Reshaping a minibinder against a Clostridium DUF3783 protein

The target, a DUF3783 domain-containing protein from Clostridium: MNSSKNILVYGVEPSKILFLNSFFSKNRLPSCNCIDDSMENMIMSDILKDASKNTKCSSSKQSIIIFNNLSQVEMSTAIALIKKVLKPKPIFASITPNSITWTFAQLKEELINEKKFFEGK

The starting binder, 85 residues long: WSDDDDLEIMFVASFLSNPELMAEFRRELERQGESLEELEARLAGLSDRERDRRLRHRFYELLRDPEVRRRWREFVRELIRREAA

This is the structural model for those sequences.
């Protein structure tokens, strides 16, 4: 069982991550952990085990924020803070019992397709 | 779709494994004349990934109705209020 709280960040430039971490610290939220395309073949559970290990985060056309084990209040707070810093808004998701067994590539594909489905009406 | 809807809709859809969120999804299906049990039965032969995708997509379809979105928003806000108490 993974009991740690994580905020995984994909596609966000480093200067923005500094602002997010400052806001998160003041709100008792975990610091951002960057993920990037080099991690696409890693299973999400493995990524979460090594979340404290730093990878470089760089801007991408589509940013993604993935929450692990945060409460509804914590996620609501984090989303509000992130929307103040990141324009355009990222895709928000949380780890589920299904997605924790997926690779990051699989999760990213699902999130992008989900956004398209939702916006496609 | 407003920015507020993003918080309440996409964020919560990732929680279909959460019992309280799943119970509200069941209630919303019932309001529409559908059964979660019948929906899950139709998905029984699919992988866990495909079943999860189908359930999420059904939920998104329901949320296209403004009244469903309003009820969901109210439910999520109540959940958050209870956690904060």
């Amino acid at each position: 069982m993974n009991s740690s709280k994580n905020i995984l960040v994909y596609g966000v430039e480093p200067s923005k991550i500094l602002f997010l971490n400052s806001f998160f610290s003041k709100n008792r939220l975990p610091s951002c952990n960057c993920i990037d395309d080099s991690m696409e073949n890693m299973i999400m559970s493995d990524i979460l085990k090594d979340a404290s290990k730093n990878t470089k985060c760089s801007s991408s056309k589509q940013s993604i924020i993935i929450f692990n084990n945060l409460s509804q209040v914590e996620m609501s707070t984090a989303i509000a803070l992130i929307k103040k810093v990141l324009k355009p808004k990222p895709i928000f998701a949380s780890i589920t019992p299904n997605s924790i067994t997926w690779t990051f590539a699989q999760l990213k594909e699902e999130l992008i397709n989900e956004k398209k489905f939702f916006e496609g009406k | 779709w407003s920015d507020d809807d993003d918080l309440e809709i996409m964020f919560v859809a990732s929680f279909l494994s959460n019992p309280e969120l799943m119970a509200e999804f069941r209630r919303e299906l019932e309001r529409q004349g559908e059964s979660l049990e019948e929906l899950e039965a139709r998905l029984a032969g699919l992988s866990d990934r495909e079943r999860d995708r189908r359930l999420r997509h059904r939920f998104y379809e329901l949320l296209r109705d403004p009244e469903v979105r309003r009820r969901w928003r109210e439910f999520v806000r109540e959940l958050i209020r209870r956690e904060a108490a």

The site included an acidic helical stretch of the target (E109, E110, E114) and aromatic F117 and F118, faced by the binder's fourth helix. The binder's opening loop lay against target I79, K83, K89 and F118, and its fifth helix reached target S71 to V73. All structures and outcomes here were computed, and none was measured. Replacement positions refer to the binder.

The first mutant combined A to M at position 13, S to T at position 14, R to S at position 42 and Y to I at position 60. It outperformed the start in silico and was carried forward. Binder M13 reached target A93, L111 and E114, where alanine had made no lasting contact, and T14 settled against target S94. Binder I60 gave up tyrosine's hydrogen bond to target E114 but still lay against E114, F117 and F118. Position 42 stayed outside the interface. Added nonpolar contact plausibly helped.

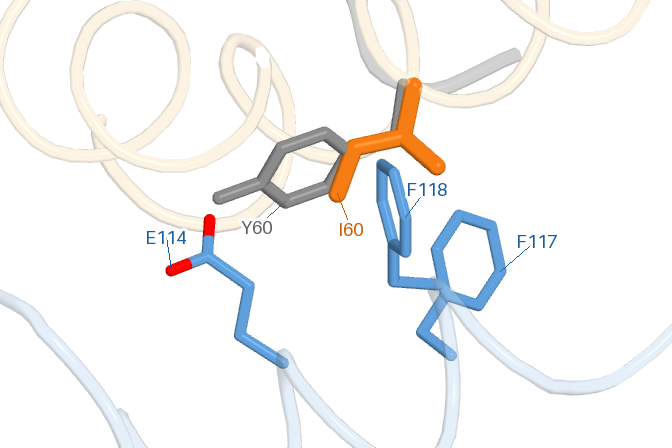
Y to I at position 60 beside target E114, F117 and F118, with the old side chain gray, the new one orange and target residues blue. Throughout, dashed lines are the polar contacts of just the one model drawn; the text counts only contacts that most of the models share.

With D to R at position 48, E to Y at position 61 and A to I at position 84, the next mutant was predicted to bind more weakly than the best design so far. Binder R48 gained a hydrogen bond to target N98, and I84 met target V73. However, position 61 left target F117, and binder M13 and T14 lost several contacts, which may have outweighed the gains.

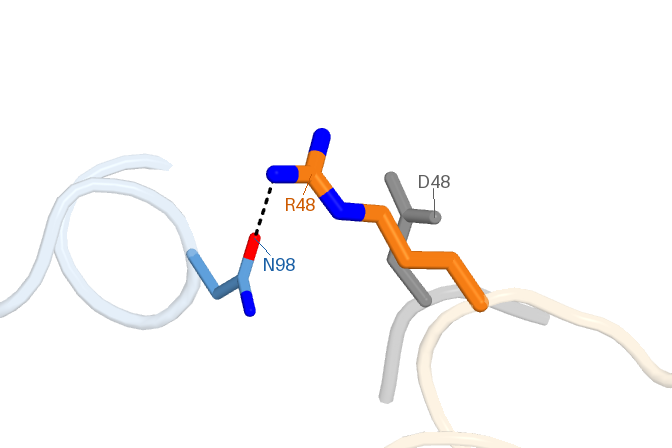
D to R at position 48 with target N98.

R to H at position 49 with I to V at position 60 underperformed in silico. Binder R49 had lain along target W102 and Q106 and formed salt bridges to E109 and E110. Histidine, shorter and mostly neutral, kept only W102, while the smaller valine no longer reached target E114. Both positions seemed to need their reach.

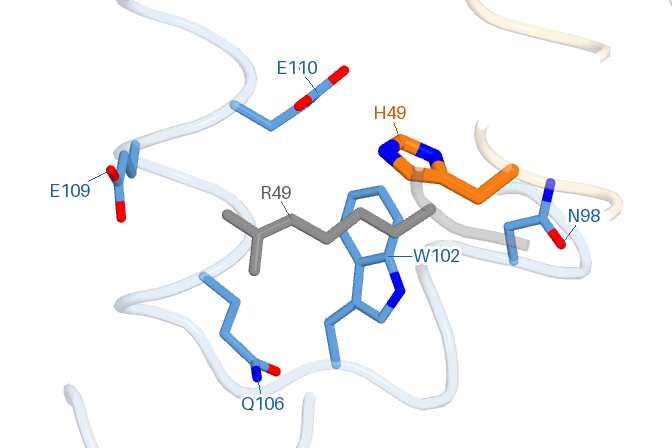
R to H at position 49 near target W102, Q106, E109 and E110.

I to M at position 60 with E to A at position 83 made binding far less likely, by the model. No reliable complex emerged, so only the old contacts offered clues. Binder E83 had hydrogen-bonded to target S71 and the backbone of Q72 and V73, which an alanine side chain cannot do.

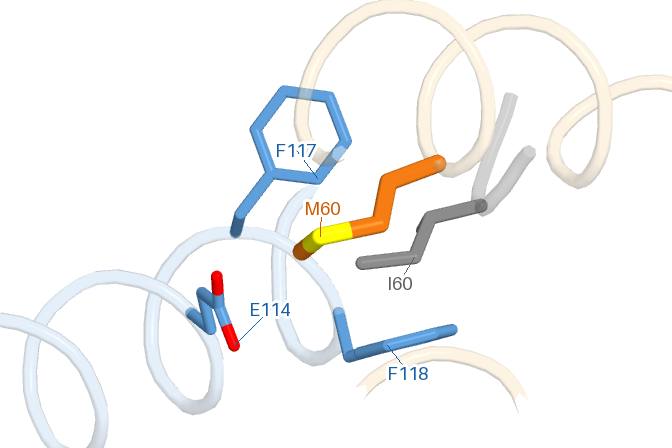
I to M at position 60 with target E114, F117 and F118.

A mutant carrying E to W at position 8, H to D at position 57 and E to H at position 83 also underperformed heavily in silico, and its placement was uncertain. Besides removing binder E83, it put a negative charge where H57 had rested on target F117, near an already acidic surface.

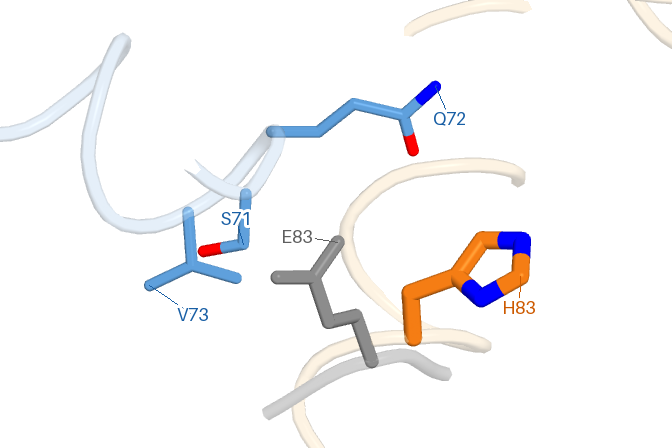
E to H at position 83 with target S71, Q72 and V73.

S to R at position 2, R to K at position 49, E to M at position 83 and A to M at position 84 were together predicted to weaken binding greatly. The model found no dependable arrangement. Binder S2 and A84 had only grazed the target, making the well-connected R49 and E83 likelier suspects.

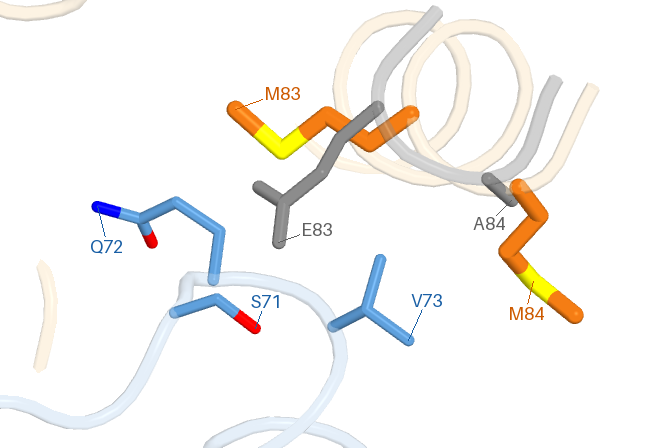
E to M at position 83 and A to M at position 84 with target S71, Q72 and V73.

I to Y at position 60 with E to L at position 83 was less likely to bind, by the model. The restored tyrosine regained its hydrogen bond to target E114, but leucine touched only target Q72 and lost all of glutamate's hydrogen bonds. This supported the idea that the exposed backbone there suits a hydrogen-bond acceptor.

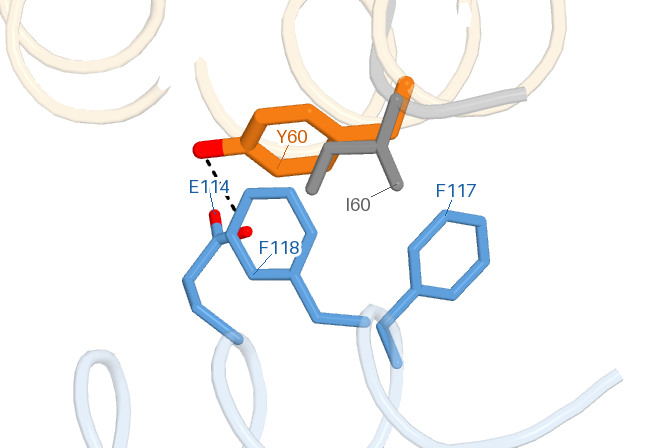
I to Y at position 60 with target E114, F117 and F118.

M to R at position 10 with F to R at position 15 outperformed the best design so far in silico and replaced it. Position 10 left target M75 and I79 and merely brushed F92, and position 15 had no lasting contact before or after. Binder M13 gained a backbone hydrogen bond to target E114, but the new side chains' contacts did not explain the gain.

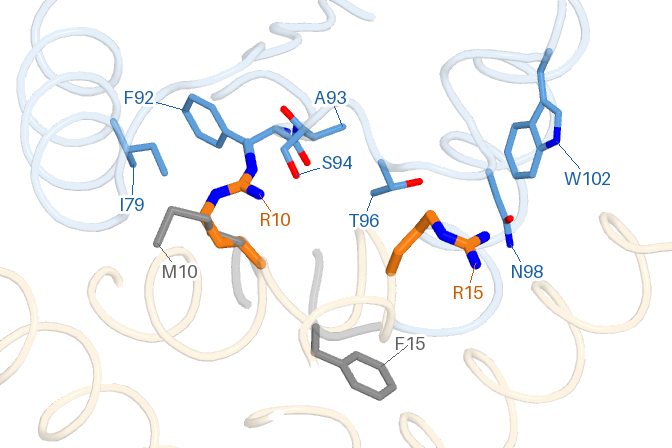
M to R at position 10 and F to R at position 15, with target residues including I79, F92 and S94.

The next mutant took D to K at position 4, D to L at position 6, R to F at position 56 and R to V at position 64. It was predicted to bind far more weakly and could not be placed reliably. It removed charge pairing on both sides, binder D6 with target K83 and K89 and binder R56 with target E110 and E114, along with binder R64's hydrogen bond to the target F117 backbone.

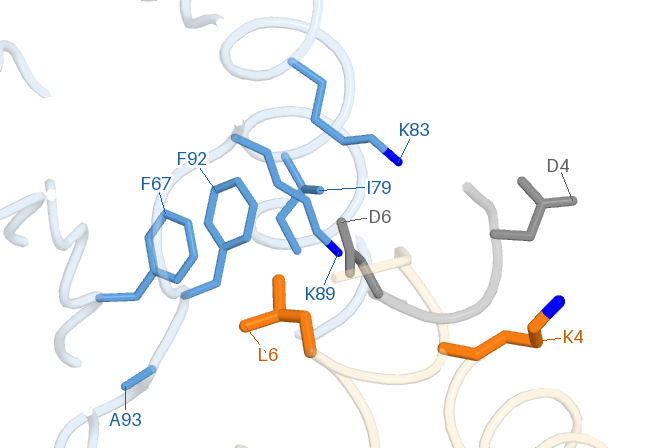
D to L at position 6 and D to K at position 4, with target residues including I79, K83 and K89.

R to Y at position 56 with E to M at position 83 underperformed by a wide margin in silico, leaving no trustworthy complex. Tyrosine cannot form salt bridges to target E110 and E114, and methionine is a poor acceptor for the backbone of target Q72 and V73. Either loss could have been responsible.

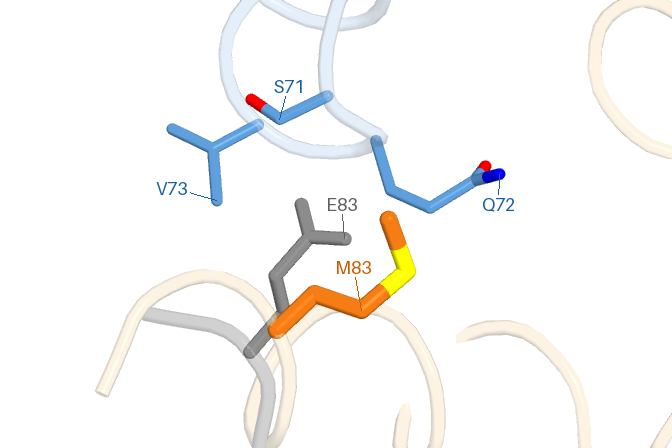
E to M at position 83 with target S71, Q72 and V73, the mutant overlaid on the earlier design's pose.

Combining I to F at position 9, R to K at position 49 and D to N at position 52 made binding much less likely, by the model. Binder F9 still touched target F118, and position 52 shifted from target W102 to N98. Although positive, binder K49 lost the salt bridges to target E109 and E110, suggesting that arginine's length and broad charged tip mattered.

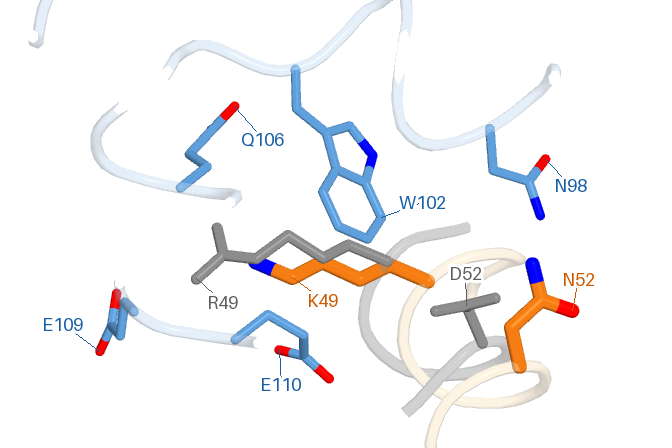
R to K at position 49 and D to N at position 52 near target N98, W102, E109 and E110.

F to A at position 11 with M to A at position 13 performed about equally in silico and was not adopted. Position 11 lost target M75, and position 13 nearly let go of target E114. New contacts, from binder S17 to target P97 and binder L79 and I80 to target Q72, may have compensated. Binder M13 was apparently not essential in this setting.

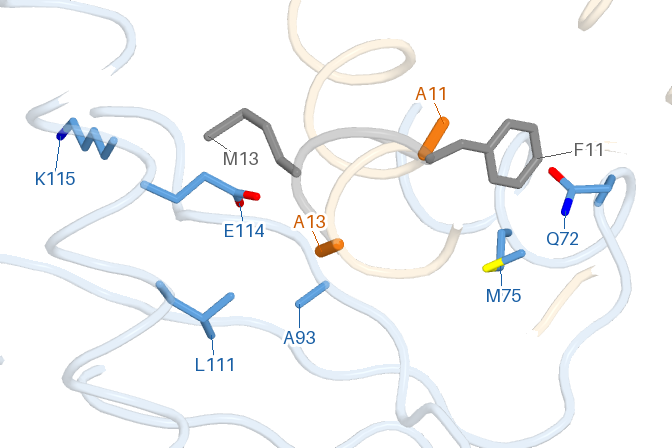
M to A at position 13 and F to A at position 11, with target residues including M75, L111 and E114.

I to T at position 9, F to Q at position 11 and F to A at position 75 gave a mutant predicted to bind more tightly, and it was kept. Position 9 released target F118, which binder V12 and L63 took up, and position 11 moved from target M75 to F92. Binder R53 gained a salt bridge to target E109, while position 75 remained out of contact. The less hydrophobic loop appeared to have found a different fit.

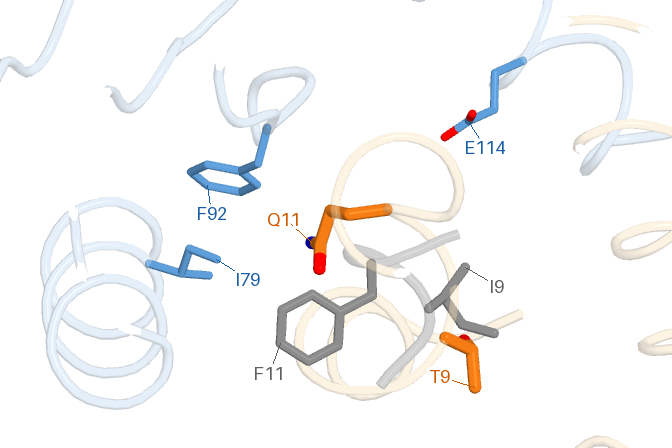
F to Q at position 11 and I to T at position 9 with target I79, F92 and E114, the old binder overlaid on the new pose.

R to P at position 10 with R to K at position 15 was more likely to bind, by the model, and became the best design so far. In the preceding design, binder R10 had paired with target E119 but sat near the like-charged K89. Proline instead nestled against target M75 and F92, and binder D5 gained salt bridges to target K83 and K89. Position 15 lost a hydrogen bond to target Q72. Relieved repulsion and a stiffer loop were possible reasons for the gain.

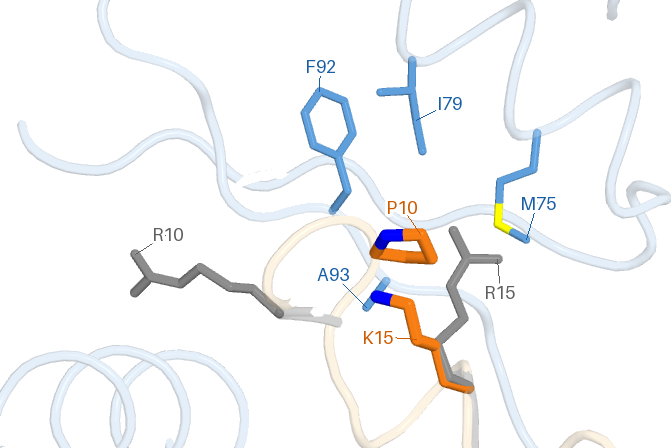
R to P at position 10 and R to K at position 15 with target M75, I79, F92 and A93, the old binder overlaid on the new pose.

T to M at position 9, T to I at position 14, R to Y at position 56 and E to M at position 61 greatly underperformed in silico, with no credible placement. Binder T9 had by then been hydrogen-bonding to target K89, and T14 to the target S94 backbone. Their replacements lacked hydroxyl groups, and binder R56's charge was gone too.

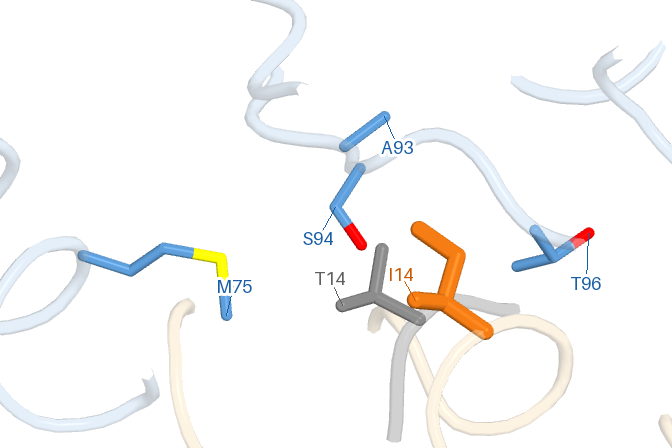
T to I at position 14 with target M75, A93, S94 and T96.

R to K at position 56 with R to L at position 64 was predicted to bind much more weakly. Lysine kept the salt bridges to target E110 and E114. Leucine still touched target K121 but lost the hydrogen bond to the F117 backbone, and binder D4 and L7 left target F118. These losses may have mattered, though lysine could not be ruled out as a cause.

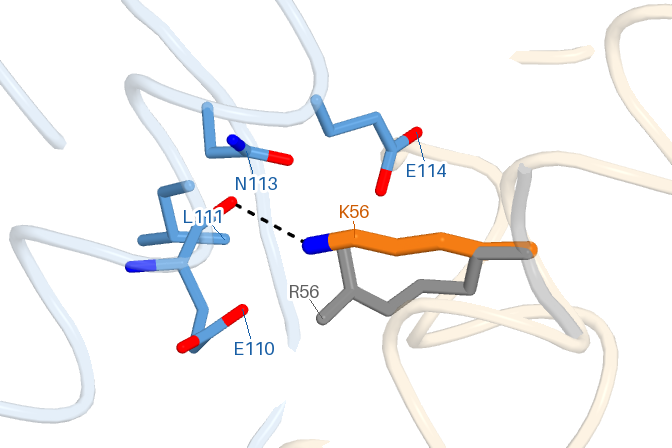
R to K at position 56 with target E110, L111, N113 and E114.

The overall best design was the one that introduced P10 and K15. It far outperformed the start in silico, with a confidently modelled interface.

Its sequence: WSDDDDLETPQVMTKLSNPELMAEFRRELERQGESLEELEASLAGLSDRERDRRLRHRFIELLRDPEVRRRWREAVRELIRREAA

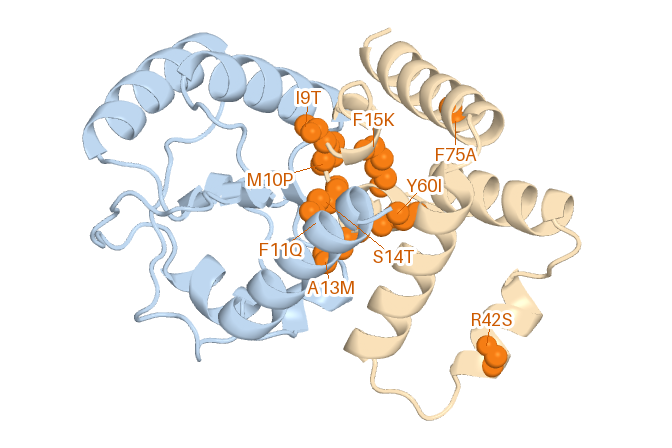
The final complex, with the target pale blue, the binder pale orange and side chains that differ from the start as orange spheres.

Because replacements always came in groups, each position's role remained an inference. The predictions favored arginines at binder positions 49, 53 and 56 against target E109, E110 and E114, and acidic loop residues such as D5 against target K83 and K89. They favored binder I60 on target F117 and F118, R64 bonding to the F117 backbone, and E83 accepting hydrogen bonds from the backbone of target Q72 and V73. Near target M75 and the F92 to S94 strand, they favored compact or polar side chains, as in binder T9, P10, Q11 and T14, with M13 lying on target L107 and L111. The changes to avoid were nonpolar substitutes for these hydrogen-bonding and charged residues, and even lysine for R49 or R56. Every mutant that altered binder R49, R56, R64 or E83 was predicted to bind more weakly.